Biochemist: The target is an Apea-like HEPN domain-containing protein from Burkholderiales: MQHATVTSSLTQQAFDFFFWFSRFEAALKEDGYLKNEQPNSVALPGWDQFVAKWAPHYHPSAHATLLISLAPARQMVGANKSLTWGATPVAPGASQLATVVAMLKTVRNNLFHGGKHGSADWDNPKRTGELLDAARPILDELAELAGPGFASDFQQIY

The starting minibinder is: SKESINKEVRIFLDALYTLVASDDFENILKNRVNSDEGYKDVMDNIKNWKKMLMELAKDADEEVRKELEKFFDEFFDLVQEVYRKEKKKKRQ

Predicted complex (target, then binder):
């Protein structure tokens, strides 16, 4: 049963994605994937460590392939054949997992900016919905990649 | 339990503070609030986010709920400040 004051479907999708993205980051920290492992440093999720460990075992799903093709980047190259790959902050030669993670982060970063005006990526509610639909299942797929302990930590609702 | 709810809300809060402190967040926001209509859309979207997250936190400790309200007050202020700056640039 949903709350009586539930907003639009797109807003609900965005909230759902951000919620589970946040839980994924909490699971990263709980399972020892830390950006900085020095004692007394701020505990930040270690996406690079996760990618380094699991990239050799990762094969993109249909969802991940779709997200890559949707190219959630602030600068999208024209469709004319030669340049693919948006301006996602991904190193040249990056693994497929690194690319997918960068795309997920881009979707997360754009959620609070509304859907109708502003950057070209997020002007279109239909496109925003497509990005969220592709991105949300990938979080589950990555949690399963990292094993049942990680998946359990990710799925635990407090 | 209330401790479990408090922890979940604080995980969400930490993620929200990390997002708004990111290097590109203000620049992305500028692209969204460079018009009155875009500003309204962003403000409405943030209000909806606040509503949903306050409902999630309804059984959390008062201190935790106050921290969450404080975050959204600061977020509204940030959006308003960026909007005012963008309007000033257009007056040239």
């Amino acid at each position: 049963m949903q709350h009586a004051t539930v907003t639009s479907s797109l807003t609900q999708q965005a909230f759902d994605f951000f919620f589970w993205f946040s839980r994924f980051e909490a699971a990263l920290k709980e399972d020892g994937y830390l950006k900085n492992e020095q004692p007394n440093s701020v505990a930040l999720p270690g996406w690079d460590q996760f990618v380094a460990k699991w990239a050799p075992h990762y094969h993109p799903s249909a969802h991940a392939t779709l997200l890559i093709s949707l190219a959630p980047a602030r600068q999208m190259v024209g469709a004319n054949k030669s340049l693919t790959w948006g301006a996602t902050p991904v190193a040249p030669g990056a693994s497929q997992l690194a690319t997918v993670v960068a795309m997920l982060k881009t979707v997360r970063n754009n959620l609070f900016h509304g859907g109708k005006h502003g950057s070209a990526d997020w002007d279109n509610p239909k496109r925003t919905g497509e990005l969220l639909d592709a991105a949300r299942p990938i979080l589950d797929e990555l949690a399963e990649l990292a094993g049942p302990g990680f998946a359990s930590d990710f799925q635990q609702i407090y | 339990s209330k401790e479990s709810i408090n922890k979940e809300v604080r995980i969400f809060l930490d993620a929200l503070y990390t997002l708004v402190a990111s290097d590109d967040f203000e620049n992305i926001l500028k692209n969204r609030v460079n018009s009155d209509e875009g500003y309204k859309d962003v403000m409405d979207n943030i209000k909806n986010w606040k509503k949903m997250l306050m409902e999630l936190a309804k059984d959390a400790d008062e201190e935790v709920r106050k921290e969450l309200e404080k975050f959204f007050d600061e977020f509204f202020d940030l959006v308003q400040e960026v909007y005012r700056k963008e309007k000033k640039k257009k007056r040239q």

Every structure here, and every effect of a sequence change, is inferred by computation rather than measured.

Binder Ala15, in helix 1, rests against target Phe18 and Ser22, while binder Lys51 has no steady partner. Does A15R with K51L help or hurt?

Structural biologist: It is predicted to hurt, leaving no reliable binding pose. Arginine may not fit where a methyl group sat, though the swaps can't be judged separately.

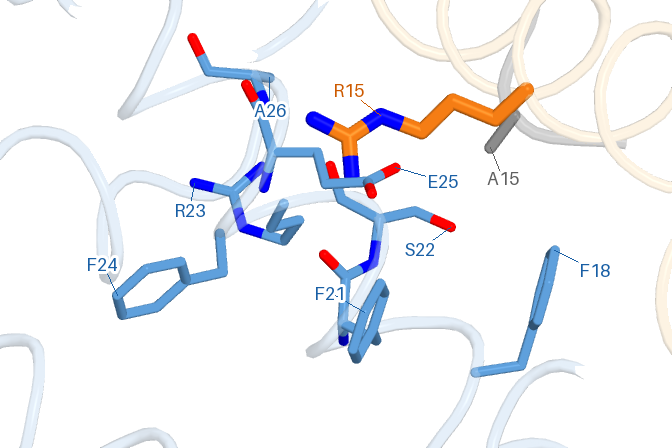
A15R overlaid on the earlier pose near target Phe18 and Ser22, with the old side chain gray, the new orange and target residues blue. Each close-up shows one of several predicted models, with close polar atoms joined by dashes; the text follows the consensus of the predictions, so the two can differ.

Biochemist: Binder Asp14 forms a salt bridge with target Lys29, and binder Glu37 touches target His117. Would D14L with E37D bind any differently?

Structural biologist: Yes, more weakly in the prediction, with no settled arrangement. Leucine cannot pair with lysine's charge, and the shorter aspartate might miss the histidine.

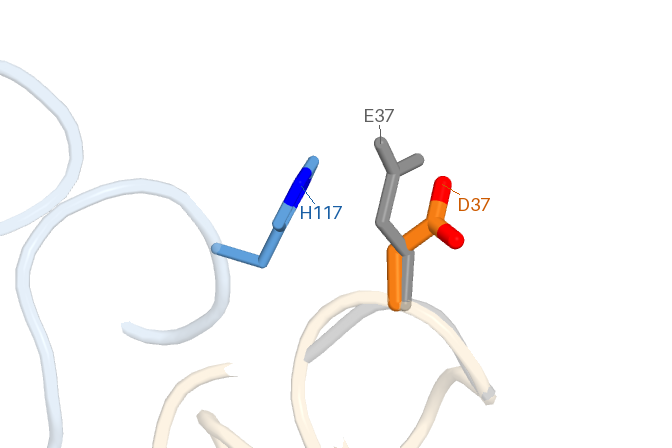
E37D overlaid on the earlier pose beside target His117.

Biochemist: Binder Lys7 and Ile11 contact target Tyr158, while binder Phe12 and Trp49 share target Phe15 and Phe18. Does binding survive K7L, I11V, F12Y and W49L intact?

Structural biologist: No, modelled binding weakens and the placement becomes uncertain. Binder Trp49 also reaches target Ala14, Leu111 and Phe112, a hydrophobic patch leucine probably can't cover, but any of these swaps could contribute.

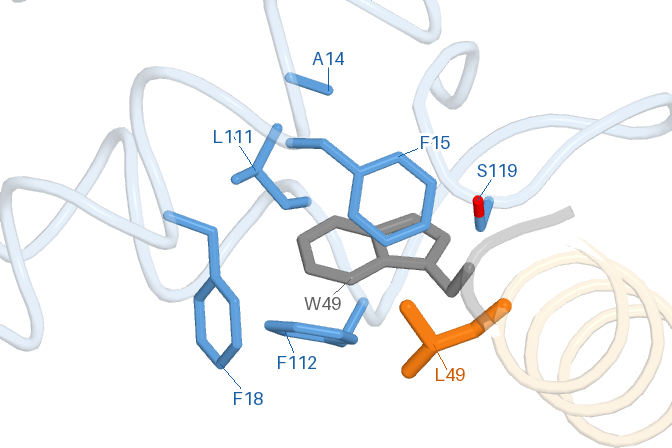
W49L with target Ala14, Phe15, Phe18, Leu111 and Phe112.

Biochemist: Binder Ser4 and Ile11 meet target Tyr158, binder Leu19 meets target Arg108, Asn109 and Phe112, and binder Glu37 meets target His117. Could S4V, I11E, L19M and E37P boost affinity?

Structural biologist: No, they are expected to reduce it, and no convincing pose emerges. Glutamate may bury a charge, and proline may disturb helix 3.

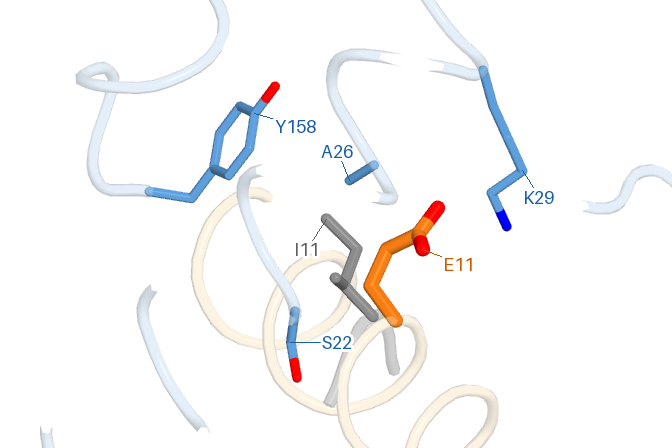
I11E overlaid on the earlier pose near target Ala26 and Tyr158.

Biochemist: Binder Asn27, in helix 2, has no consistent target contact. Does N27D help or hurt?

Structural biologist: Neither, by prediction, so the starting design remains the baseline. The aspartate only grazes target Gln75 and Leu83, probably too peripheral to matter. A salt bridge appears between binder Glu8 and target Arg23, without evident benefit.

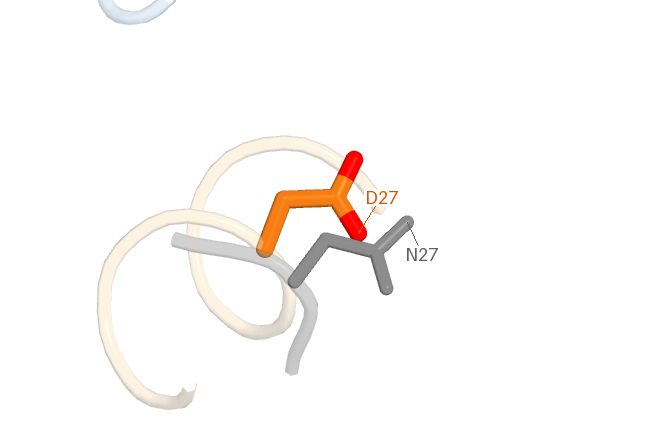
N27D, with the old binder overlaid on the new pose and no target residue near enough to draw.

Biochemist: Binder Ile5 brushes target Tyr158, binder Leu16 and Phe25 lean on target Phe112, and binder Arg32 hydrogen-bonds to the backbone of target His113 and Gly114. Would I5L, L16H, F25D and R32M change binding?

Structural biologist: Yes, predicted binding is weaker, with no trustworthy pose. Polar replacements plausibly suit the phenylalanine poorly, and methionine cannot donate arginine's hydrogen bonds.

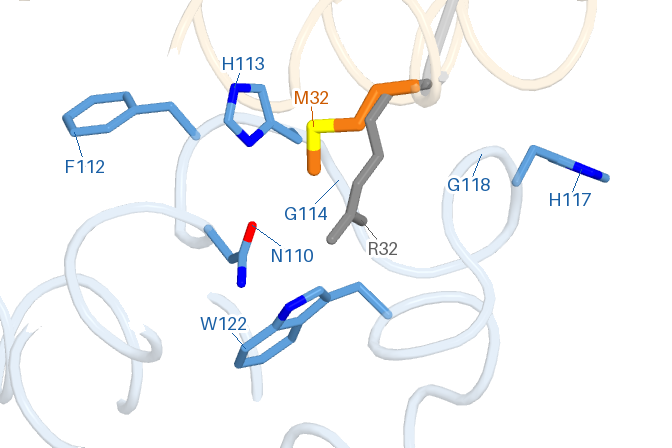
R32M overlaid on the earlier pose near target His113 and Gly114.

Biochemist: Binder Leu29 sits against target His113. Does binding survive L29M intact?

Structural biologist: Yes, it is computed to stay about level, and the baseline stands. Methionine only skims that histidine, suggesting the contact contributes little.

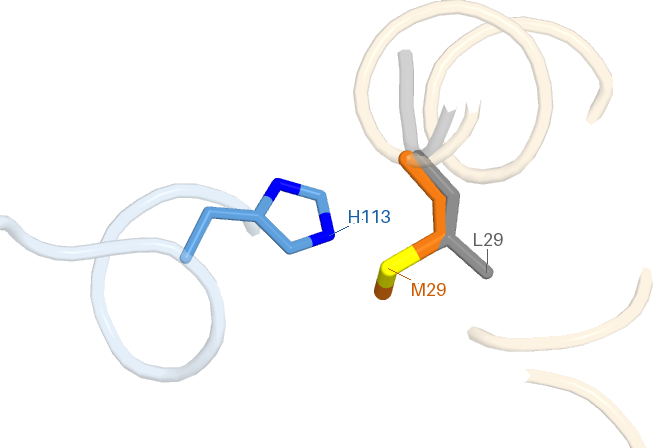
L29M beside target His113, with the old binder overlaid on the new pose.

Biochemist: Binder Ile28 also touches target His113. Could I28A boost affinity?

Structural biologist: No, predicted affinity holds steady, so the swap isn't kept. Alanine still reaches the histidine, and its backbone hydrogen-bonds to target Gln75. Bulk seems dispensable here.

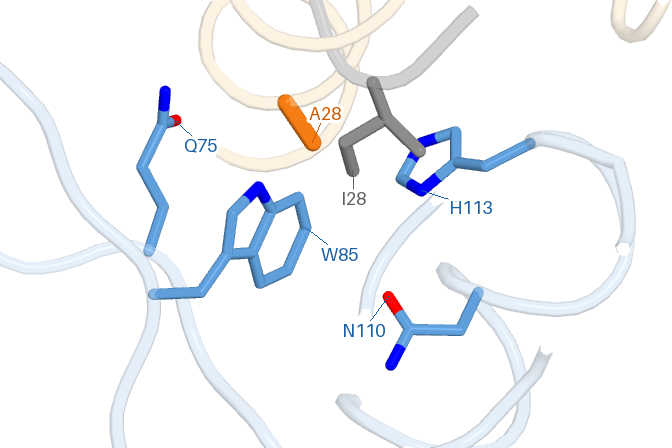
I28A with target Gln75, Trp85, Asn110 and His113.

Biochemist: Binder Phe25 lies against target Phe112 and His113. Does F25Y help or hurt?

Structural biologist: Neither, in the model, and phenylalanine stays. Tyrosine keeps the contact with target His113 but loses target Phe112. Contacts gained elsewhere, including a hydrogen bond from binder Asp41 to target His117, may compensate.

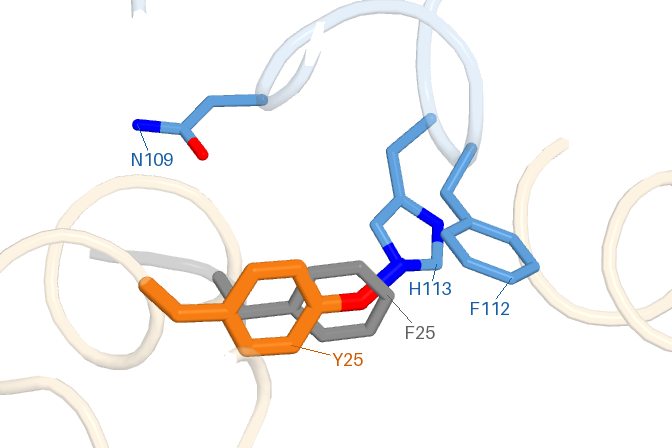
F25Y with target Asn109, Phe112 and His113.

Biochemist: Binder Asn48, in helix 3, has no regular partner. Would N48E bind any differently?

Structural biologist: Yes, it is predicted to bind far more strongly, and becomes the baseline. The longer glutamate reaches target Thr11, binder Glu8 pairs with target Arg23, and binder Ile28 moves from target His113 to Asn109. That salt bridge also arose in neutral variants, so the contacts don't fully explain the gain.

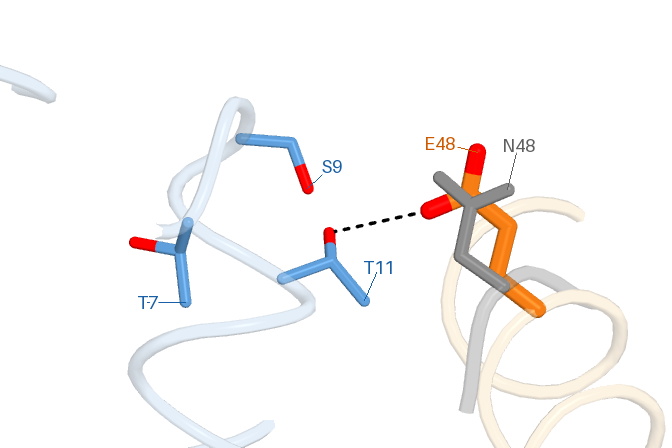
N48E with target Thr7, Ser9 and Thr11.

Biochemist: Binder Glu8 now pairs with target Arg23, binder Glu48 touches target Thr11, and binder Phe12 and Trp49 cover target Phe15 and Phe18. Does binding survive E8R, F12L, E48N and W49H intact?

Structural biologist: No, modelled binding falls sharply, without a dependable pose. The variant undoes the previous gain, probably sets arginine against arginine, and shrinks two aromatics, so the blame can't be apportioned.

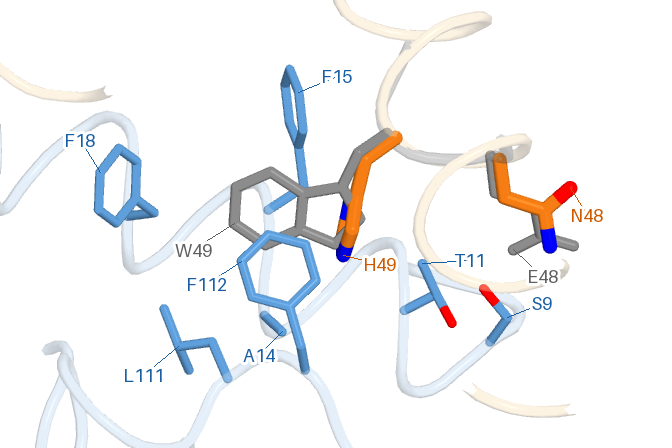
W49H and E48N overlaid on the earlier pose near target Thr11, Phe15, Phe18 and Phe112.

Biochemist: In the baseline, binder Ile28 contacts target Asn109 and Asn110, and binder Asn45 hydrogen-bonds to target Thr11. Could I28M with N45A boost affinity?

Structural biologist: Yes, a boost is predicted, and both carry forward. Methionine settles against target His113, and alanine against target Phe112. Nonpolar packing may outweigh the lost hydrogen bond, though neither swap earns the credit alone.

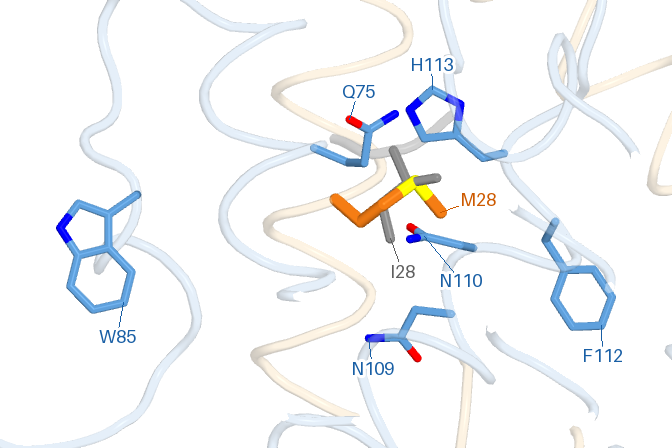
I28M with target Asn109, Asn110, Phe112 and His113.

Biochemist: Binder Phe25 now rests on target Asn109 and Phe112, and binder Val42 on target His113. Does F25R with V42N help or hurt?

Structural biologist: It hurts greatly in the prediction. Neither new residue holds a steady contact, the binder shifts, and binder Asp14 loses its bridge to target Lys29. This surface probably prefers hydrophobic partners.

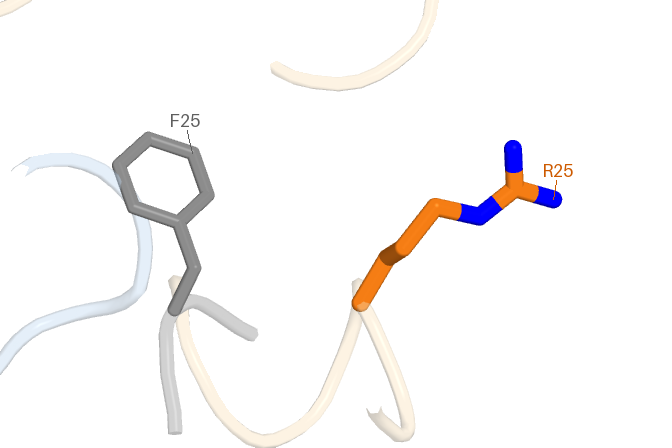
F25R, with the old binder overlaid on the new pose and no target residue near enough to draw.

Biochemist: Binder Glu8 lies against target Phe19 while pairing with target Arg23. Would E8M bind any differently?

Structural biologist: Yes, far more weakly, by computation. Methionine keeps the phenylalanine contact but cannot form the salt bridge. As a lone swap, it suggests the negative charge matters in this baseline.

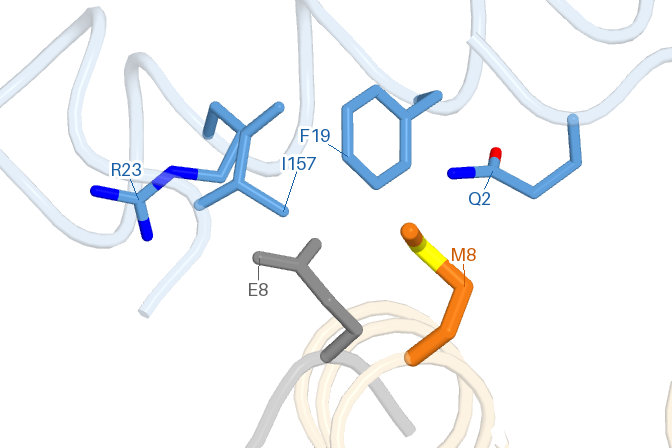
E8M with target Phe19, Arg23 and Ile157.

Biochemist: Binder Ile11 contacts target Ser22, Arg23 and Ala26, and binder Asp14 pairs with target Lys29. The binder's own Ser22 has no steady partner, and its Leu56 brushes target Phe15. Does binding survive I11V, D14E, S22D and L56F intact?

Structural biologist: Yes, and predicted binding improves, so all are kept. Valine adds target Tyr158, glutamate preserves the salt bridge, aspartate grazes target Arg108 and Asn109, and phenylalanine meets target Phe15 and Phe19. Extra aromatic packing is a plausible reason, but no swap is isolated, and I11V also appeared in a losing variant.

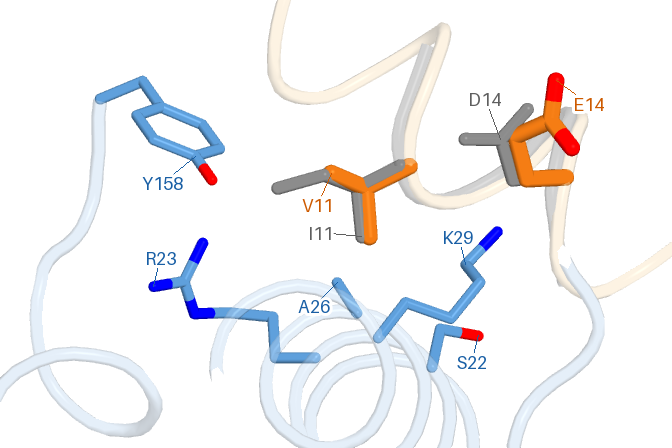
I11V and D14E with target Ser22, Arg23, Ala26, Lys29 and Tyr158.

Biochemist: Which design is best overall?

Structural biologist: This one, carrying I11V, D14E, S22D, I28M, N45A, N48E and L56F, is predicted to bind far better than the start: SKESINKEVRVFLEALYTLVADDDFENMLKNRVNSDEGYKDVMDAIKEWKKMLMEFAKDADEEVRKELEKFFDEFFDLVQEVYRKEKKKKRQ

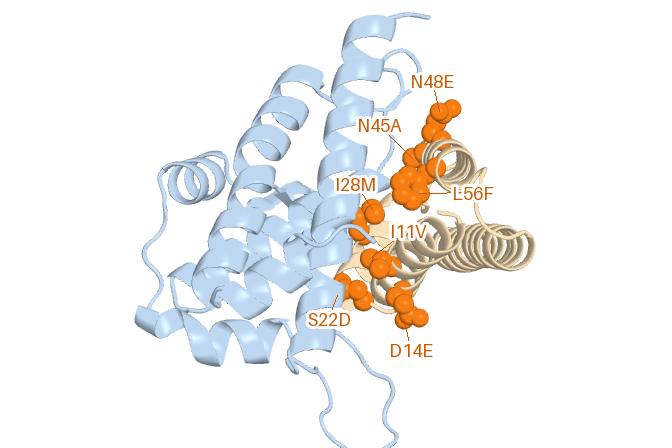
The whole final complex, with the target pale blue, the binder pale orange and changed side chains as orange spheres.

Biochemist: What does this target want from a binder?

Structural biologist: The predictions favor hydrophobic cover for target Phe15, Phe18, Phe19 and Phe112. Aromatics at binder positions 12, 25, 49, 56 and 75 supply it, helped by Leu16, Leu19 and a small Ala45. Around that core, they favor acids at binder positions 8, 14 and 24, facing target Arg23, Lys29 and Arg74, and binder Arg32 bonding to the backbone of target His113 and Gly114. Glutamate is strongly favored at binder position 48, although it has no steady contact in the final model.

Binder positions 27 to 29 appear tolerant. The clearest thing to avoid is removing the charge of binder Glu8. On the less certain evidence of combined swaps, the predictions also disfavor enlarging binder Ala15, shrinking Trp49, neutralizing position 14, or putting a charge at 11 or 25.